A surface that mixes long, charged side chains with exposed aromatic rings asks a binder to cover the rings without stranding the charges away from water. The largely helical site considered here, on a 4'-phosphopantetheinyl transferase superfamily protein from Mycoplasmatota, posed that problem to an antibody Fv. All structures were computed, and each change in binding reflects a model's assessment of the predicted interface rather than a measurement.

Target sequence: MNIGVDLVELNRFSSKNEKFFKRFMHEEEFAKFSQLNSKNQKIVYAASIWGIKEAMFKADNNYAKFAEFYIQRDENDQFWVHPNFDITISHTGRLLVAIVSKKNK

Starting antibody: VH: EVQLQQPGPVLVKPGASVRMSCKASGYTDELDLMNWVKQSHGKSLEWIGIINTYTGTAKYNQKFKGKATLTVDTSSSTAYMELNSLTSEDSAVYYCTREPMGQVGEVREEYWGQGTSVTVSS VL: DVVLTQTPLSLPVNIGDQASISCKSTKSLVREDGLNALDWYLQKPGQSPQLLIYLASKRASGVPDRFSGSGSGTDFTLKISRVEAEDLGVYYCFQSQHGLTFGSGTKLEIK

The predicted pose of the binder on its target:
Amino acid sequence: MNIGVDLVELNRFSSKNEKFFKRFMHEEEFAKFSQLNSKNQKIVYAASIWGIKEAMFKADNNYAKFAEFYIQRDENDQFWVHPNFDITISHTGRLLVAIVSKKNK
Amino acid sequence: EVQLQQPGPVLVKPGASVRMSCKASGYTDELDLMNWVKQSHGKSLEWIGIINTYTGTAKYNQKFKGKATLTVDTSSSTAYMELNSLTSEDSAVYYCTREPMGQVGEVREEYWGQGTSVTVSS
Amino acid sequence: DVVLTQTPLSLPVNIGDQASISCKSTKSLVREDGLNALDWYLQKPGQSPQLLIYLASKRASGVPDRFSGSGSGTDFTLKISRVEAEDLGVYYCFQSQHGLTFGSGTKLEIK
């Protein structure tokens, strides 16, 4: 299947420790995570990374080890980007949805 | 410290199904991946599939889609693989293996069960 | 699909010899971060496989320094500087860049 989706509860990440985040964040992603100033920004960032990576894994077997690849923000820091996937997220209240689609194959 | 326990040898008839367990003991990480690997006698290793133990999401080698089903029971720290419609070609040793989802900046840790021998009598 | 070809298939040695095993991949194993997604396993007789080398060149916990891995892209080598009896068994390379694939195996045995 070329499309993956994941629904994430934001408060899942509110009580997790540094080791937990390092299990699914690439070191570049964790560095950015650590620089965020507010708890809410950290939670939304973590949920975004998790949701996108779980959606990528649902779409492609190669993306099982979440810390071994990274996703980036575009040059305007508005959208999530990856060379092999189109990515979108939306969140409201306590939920975030991530949807990914594998680019051409 | 971490140990993966798999059942001993199983003899089954063609056409039947078998469900084998892989029970973790000792401390395990909250975010783990479990793989299943087949080794036919005198042959190389074949990857069957992988399951995220936190979410239960499983992905399969195309060769084993429809043949194998992976599940987890987090309350008992046990992963399962079911093989259906068994033939003599399914006779093999089946290993489970477990690793943390991410190990960047750490020495890699990886744990293997001792294997379950499945013999399909034909 | 990626194919990993190991040579030789059988490597007879005397204790104390140096041993060298090759693994060649039909596709590059370089990850997005520049590291090589190739691991080496040893399966001793009657045992489960055990990880020796990961990311082409890093030794797993407890693995003696007589084991070393090298290579990049499509060509990889495992070397044992001085073979000991406990090193006998079948060596497999394994790649995780294009699905998950084991190599054909190399049996290290007494000459």
């Amino acid at each position: 299947m070329n499309i993956g989706v994941d629904l994430v509860e934001l408060n899942r990440f509110s009580s997790k420790n540094e080791k937990f985040f390092k299990r699914f964040m690439h070191e570049e992603e964790f560095a950015k995570f650590s620089q965020l100033n507010s708890k809410n920004q950290k939670i939304v960032y973590a949920a975004s990374i998790w949701g996108i990576k779980e959606a990528m894994f649902k779409a492609d077997n190669n993306y099982a080890k979440f810390a071994e690849f990274y996703i980036q923000r575009d040059e305007n820091d508005q959208f999530w980007v990856h060379p092999n996937f189109d990515i979108t997220i939306s969140h409201t209240g306590r939920l975030l949805v991530a949807i990914v689609s594998k680019k051409n194959k | 410290e971490v140990q993966l326990q798999q059942p001993g040898p199983v003899l089954v008839k063609p056409g039947a199904s078998v469900r084998m367990s892989c029970k973790a003991s000792g401390y395990t990480d909250e975010l783990d991946l479990m793989n299943w690997v087949k080794q036919s006698h005198g042959k190389s290793l074949e990857w069957i599939g992988i399951i995220n133990t936190y979410t239960g999401t499983a992905k399969y080698n195309q060769k084993f889609k429809g043949k194998a089903t992976l599940t987890v029971d987090t309350s008992s720290s046990t992963a399962y693989m079911e093989l259906n419609s068994l033939t003599s070609e399914d006779s093999a040793v089946y290993y489970c293996t477990r690793e943390p989802m991410g190990q960047v900046g750490e020495v890699r840790e990886e744990y293997w069960g001792q294997g379950t021998s499945v013999t399909v009598s034909s | 699909d990626v194919v990993l070809t190991q040579t030789p298939l059988s490597l007879p040695v005397n204790i104390g010899d140096q041993a060298s095993i090759s693994c060649k991949s039909t596709k590059s194993l370089v990850r997005e971060d520049g590291l090589n997604a190739l691991d080496w396993y040893l399966q001793k007789p009657g045992q489960s496989p055990q990880l020796l080398i990961y990311l082409a060149s890093k030794r797993a916990s407890g693995v003696p320094d007589r084991f070393s891995g090298s290579g990049s892209g499509t060509d990889f080598t495992l070397k044992i500087s001085r073979v000991e009896a406990e090193d006998l068994g079948v060596y497999y390379c394994f790649q995780s860049q294009h699905g998950l694939t084991f190599g054909s195996g190399t049996k290290l045995e007494i000459k």

Antibody residues carry H: or L: for the heavy or light chain and are numbered sequentially along each; target residues have no prefix. Initially, CDR-H1 paired acidic side chains with Lys16, Lys19 and Arg23, CDR-H2 lay across Trp50, Glu54 and Phe57, and CDR-H3 reached Arg23 and Lys65 through Glu68. Each mutant was compared with the parent sequence, the best design up to that point.

The first mutant, L:Ser96→Asn with L:Gln97→Lys, was predicted to be helpful. L:Asn96 grazed Lys65 and Glu68, where serine had made no stable contact, while L:Lys97 brushed Asn62 much as glutamine had. Such faint contacts did not explain the gain. Both mutations entered the parent sequence.

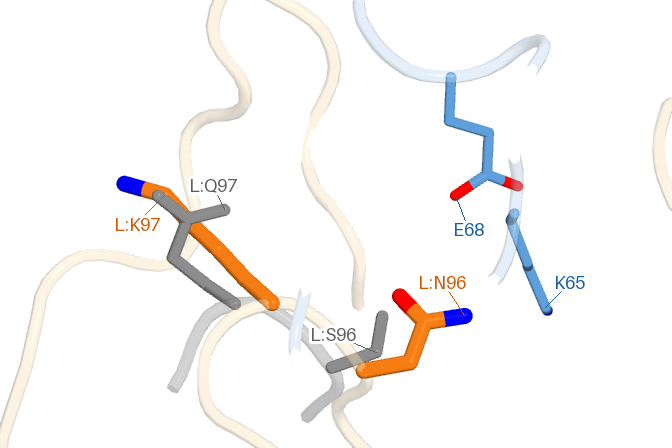
L:Ser96→Asn and L:Gln97→Lys with Lys65 and Glu68, showing old side chains in gray, new ones in orange and target residues in blue. Here and below, any dashes link polar atoms that lie close in one sampled model; a bond that most other predictions lack is treated as absent in the text.

H:Met101→Phe, H:Gln103→Trp and H:Gly105→Ser, all in CDR-H3, were together predicted to be very harmful. Methionine had nestled against Phe24, Trp50, Lys65 and Phe66, whereas phenylalanine rested only on Arg23. H:Trp103 found a patch spanning Lys22 to Phe30, and H:Ser105 hydrogen-bonded to Glu27. However, the antibody shifted and lost contacts with Phe20 and Glu54, which may have outweighed those additions.

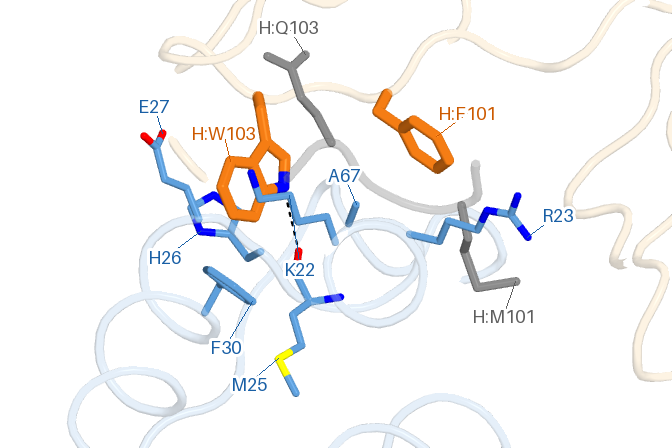
H:Met101→Phe and H:Gln103→Trp with Arg23, His26 and Phe30, the old binder overlaid on the new pose.

Severe harm was predicted for H:Glu99→Tyr with H:Gly102→Val. Glutamate had formed a salt bridge with Lys65, and glycine's backbone had hydrogen-bonded to Arg23. The mutant could not be placed reliably, so losing the charge and restricting the backbone remained only possible causes.

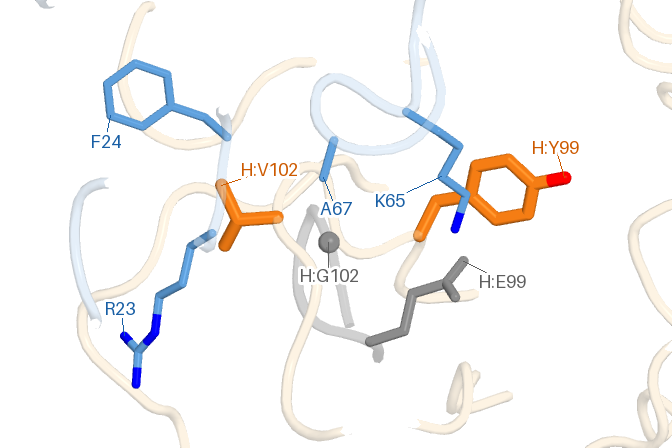
H:Glu99→Tyr and H:Gly102→Val with Arg23 and Lys65.

Pairing H:Gln103→Trp with H:Val107→Pro was predicted to be helpful. Glutamine had merely skimmed Arg23. Tryptophan lay against Lys22, His26, Glu27 and Phe30 and hydrogen-bonded to the backbone of Lys22 and Met25, a role suited to its broad ring and NH donor. Neither residue at H:107 held the target, though proline may have steadied the loop. H:Met101 gave up Phe24, Trp50 and Lys65 but gained a backbone hydrogen bond to Arg23. Both mutations were kept. Since the same tryptophan had appeared in a much poorer mutant, its value apparently depended on the surrounding loop.

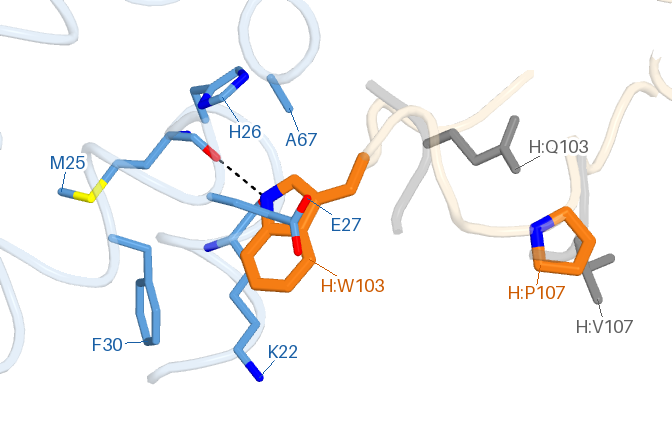
H:Gln103→Trp and H:Val107→Pro with Lys22, Met25, His26, Glu27 and Phe30, the old binder overlaid on the new pose.

H:Leu33→Asn with L:Gly99→Gln was predicted to be strongly harmful. Leucine had covered Ala64 and Lys65, while the shorter, polar asparagine scarcely reached Ala64, plausibly a poor match for a methyl group and lysine's hydrocarbon stem. The backbone hydrogen bond from L:99 to Asn62 also disappeared.

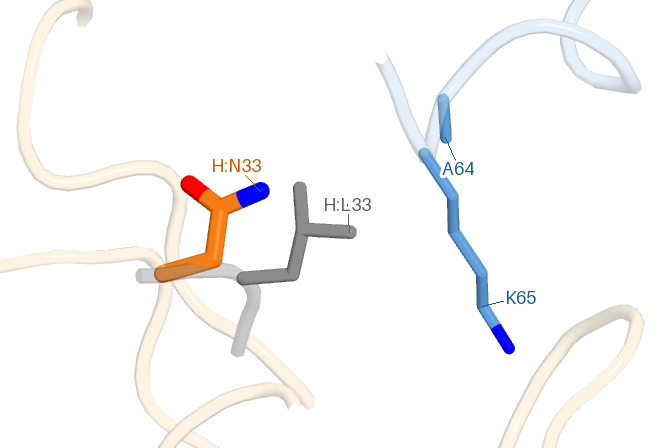
H:Leu33→Asn with Ala64 and Lys65.

The prediction for H:Ile50→Val with H:Trp103→Leu was also very harmful. Valine still met Phe57, as isoleucine had. Leucine kept only Lys22 from tryptophan's patch and could offer no side-chain hydrogen bond, making it the likelier cause. Neighbouring H:Met101 and H:Val104 lost contacts too.

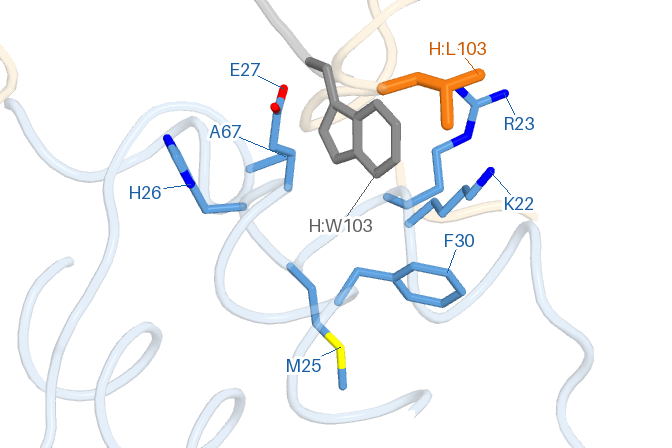
H:Trp103→Leu with Lys22, Met25, His26, Glu27 and Phe30.

Two tyrosines, H:Thr55→Tyr and H:Met101→Tyr, were predicted to do great harm. Threonine had sat against Trp50 and Glu54, and methionine against Arg23 and Phe66. The rings may have been too bulky there, but no dependable binding arrangement emerged to show it.

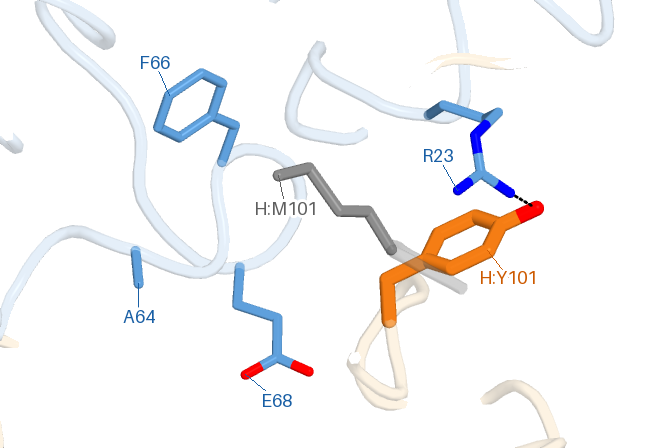
H:Met101→Tyr with Arg23 and Phe66.

The combination of H:Glu30→Asp, H:Gly102→Val and H:Trp103→Gly was predicted to be highly harmful. Aspartate, one methylene shorter, kept the charge but lost both the Lys16 salt bridge and the Phe20 contact. Valine, like glycine before it, hardly engaged the target, and H:Gly103 left the tryptophan patch uncovered. Reach probably mattered in both loops.

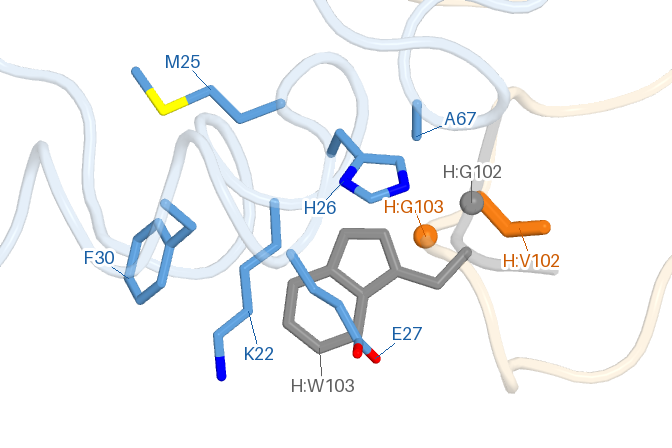
H:Gly102→Val and H:Trp103→Gly with Lys22, His26, Phe30 and Ala67.

H:Met101→Phe, H:Trp103→Gly and H:Val104→Phe came out as very harmful in the prediction. H:Phe101 traded Arg23 for Trp50 and remained against Phe66. H:Phe104 left valine's place beside Glu68 and covered the four residues that tryptophan had vacated. It did not replace the hydrogen bonds to their stretch of backbone, suggesting that aromatic coverage alone was insufficient.

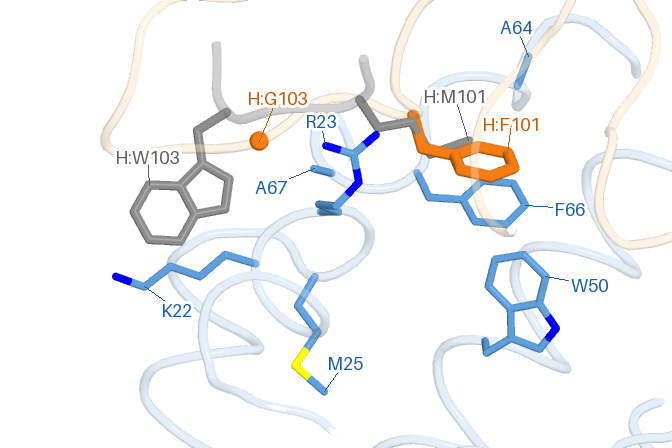
H:Met101→Phe and H:Trp103→Gly with Lys22, Arg23, Trp50 and Phe66.

Changing H:Tyr54→Ser, H:Trp103→Met and L:Gly99→Trp was predicted to be severely harmful. Serine was too small to cover Arg12, Phe20 and Trp50 as tyrosine had, and methionine abandoned the tryptophan patch, just brushing Ala67. L:Trp99 retained the backbone bond to Asn62 and added contact with Asn61, seemingly little compensation for two lost rings.

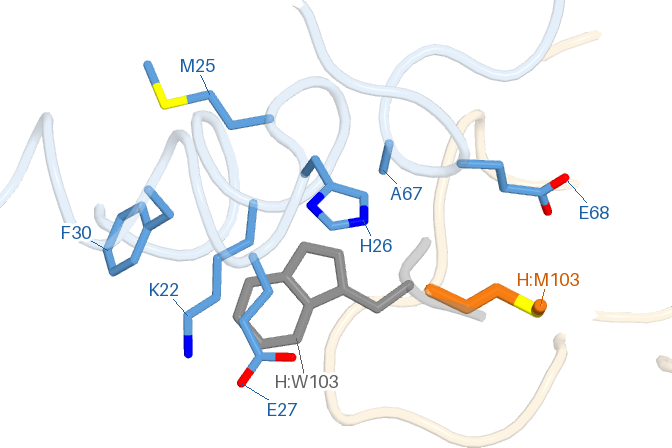
H:Trp103→Met with Lys22, His26, Phe30 and Ala67.

For H:Tyr54→Glu with H:Pro100→Asn, the predicted harm was large. Glutamate formed a salt bridge with Arg12 and still touched Trp50, but lost Phe20. Asparagine dropped proline's marginal contact with Arg23. CDR-H1 also lost its salt bridges to Lys16, Lys19 and Arg23, so the new charge pair apparently came at a wider cost.

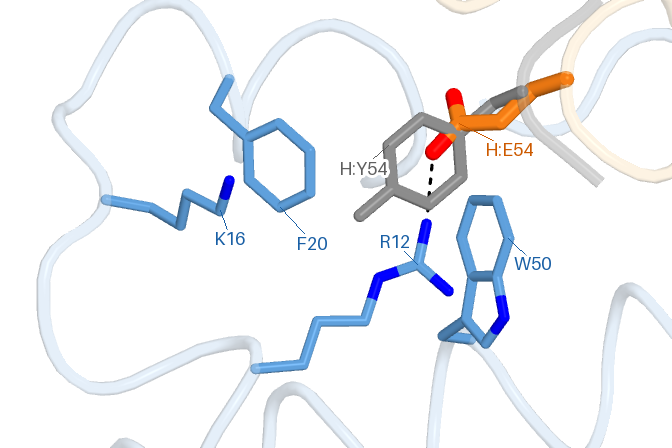
H:Tyr54→Glu with Arg12, Lys16, Phe20 and Trp50.

H:Thr57→Arg, H:Lys59→Tyr and H:Trp103→Leu were jointly predicted to be very harmful. Arginine replaced threonine's hydrogen bond to Glu54 with a salt bridge but brought positive charge close to Lys58. Tyrosine stayed against Phe57 and Asn61 without lysine's hydrogen bonds to Asn61 and the Lys58 backbone. Leucine again reached only Lys22. Any of these could have contributed.

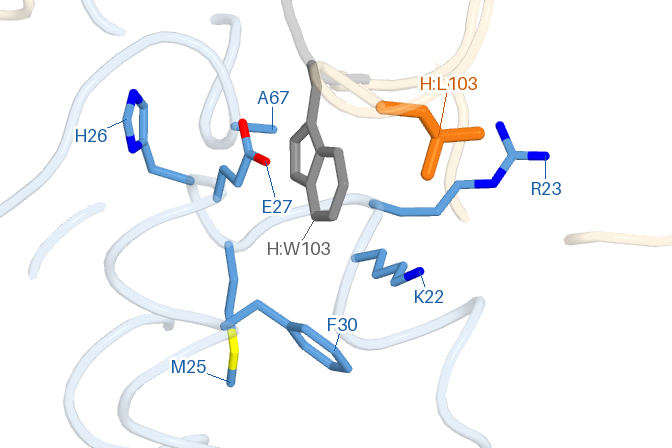
H:Trp103→Leu with Lys22, Met25, His26, Glu27 and Phe30.

H:Ile50→Val with H:Met101→Phe was predicted to be harmful. Valine preserved the Phe57 contact, and phenylalanine preserved those with Arg23 and Phe66. H:Glu99 came near the like-charged Glu68, but otherwise the contacts offered little explanation.

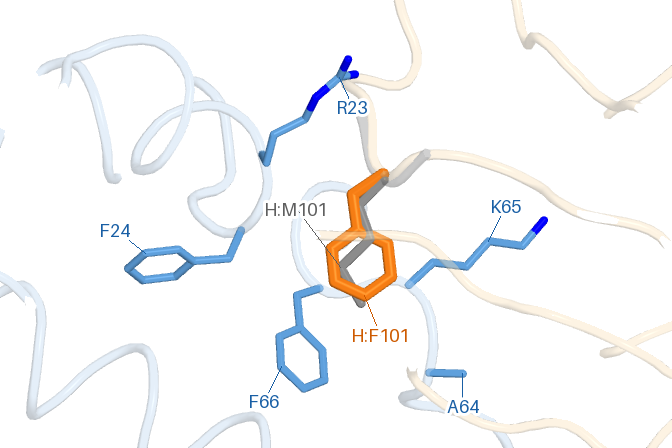
H:Met101→Phe with Arg23 and Phe66.

The mutations H:Asn52→Ile, H:Thr55→Ser and H:Gly105→Ser were predicted to be helpful. Isoleucine settled against Phe57 and Phe66, which asparagine had only grazed, placing hydrocarbon beside two nonpolar rings. H:Ser55 exchanged threonine's packing on Trp50 and Glu54 for a hydrogen bond to Glu54, and H:Ser105 bonded to Glu27 where glycine had been unengaged. Hydroxyls suit these carboxylates, although the individual contributions could not be separated. All three were carried forward, despite a lost salt bridge from H:Asp29 to Lys19.

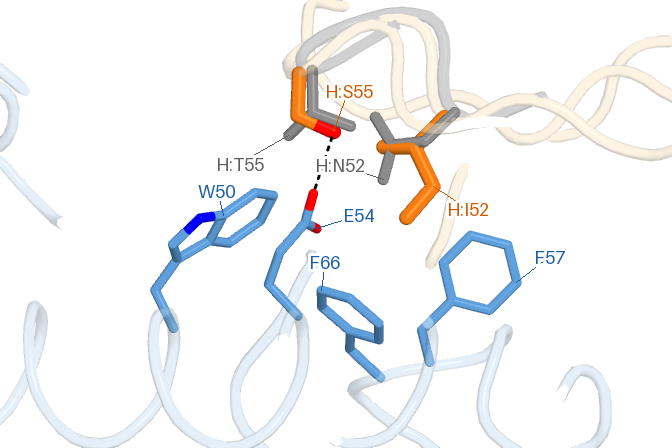
H:Asn52→Ile and H:Thr55→Ser with Trp50, Glu54, Phe57 and Phe66.

The model rated H:Thr57→Ile with H:Trp103→Tyr as harmful. Isoleucine maintained contact with Phe57 and Lys58 but had no hydroxyl to bond with Glu54. Tyrosine, although aromatic and a hydrogen-bond donor, left the tryptophan patch and only skimmed Arg23, hinting that ring shape mattered as well.

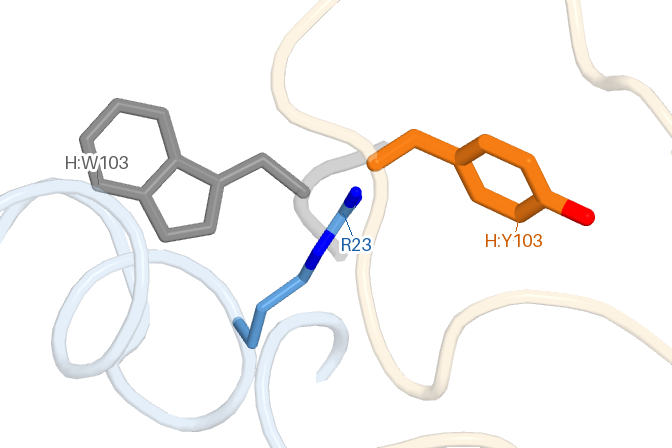
H:Trp103→Tyr with Arg23, the old binder overlaid on the new pose.

Introducing charges through H:Met101→Glu and H:Val104→Lys was predicted to be extremely harmful. Glutamate paired with Arg23 and touched Lys65 but surrendered Phe66. Lysine made no lasting contact, even though valine had rested on the acidic Glu68. The cost of pulling a carboxylate from water may have exceeded the salt bridge's benefit.

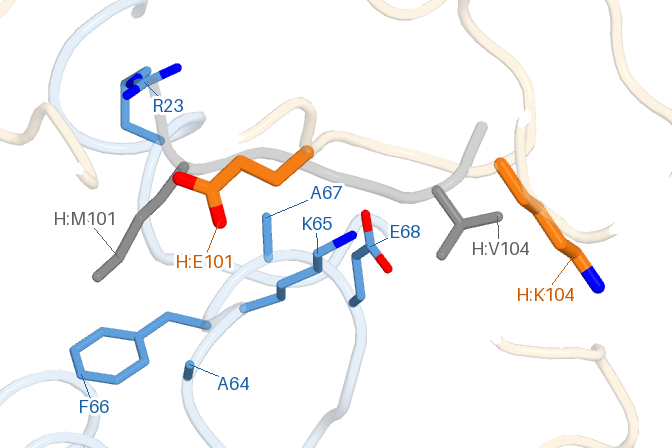
H:Met101→Glu and H:Val104→Lys with Arg23, Lys65, Phe66 and Glu68, the old binder overlaid on the new pose.

The best design therefore combined H:Asn52→Ile, H:Thr55→Ser, H:Gln103→Trp, H:Gly105→Ser, H:Val107→Pro, L:Ser96→Asn and L:Gln97→Lys. It was predicted to bind far better than the starting antibody, with a confidently modelled interface.

Final antibody: VH: EVQLQQPGPVLVKPGASVRMSCKASGYTDELDLMNWVKQSHGKSLEWIGIIITYSGTAKYNQKFKGKATLTVDTSSSTAYMELNSLTSEDSAVYYCTREPMGWVSEPREEYWGQGTSVTVSS VL: DVVLTQTPLSLPVNIGDQASISCKSTKSLVREDGLNALDWYLQKPGQSPQLLIYLASKRASGVPDRFSGSGSGTDFTLKISRVEAEDLGVYYCFQNKHGLTFGSGTKLEIK

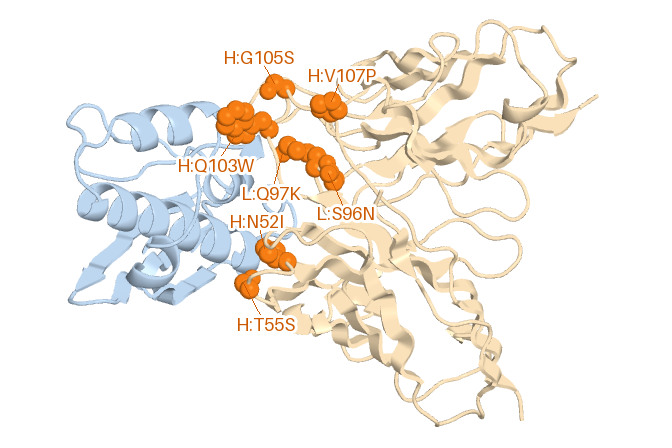
The whole final complex, with the target pale blue, the antibody pale orange and side chains that differ from the start as orange spheres.

Because mutations came in groups, the lessons for single positions were inferences. The predictions favored tryptophan at H:103, covering the Lys22 to Phe30 patch and bonding to its backbone, and tyrosine at H:54, spanning Arg12, Phe20 and Trp50. They favored nonpolar side chains elsewhere: H:Ile50 and H:Ile52 on Phe57, H:Met101 between Arg23 and Phe66, and H:Leu33 on Ala64 and Lys65.

Among polar contacts, the preferred design used small hydroxyl residues at H:55 and H:57 for Glu54 and at H:105 for Glu27. It retained H:Lys59 beside Asn61, and the acids H:Asp29, H:Glu30 and H:Glu99 opposite Arg23, Lys16 and Lys65. The predictions argued against replacing H:Trp103, putting rings at H:101, or trading established packing and hydrogen bonds for a new salt bridge.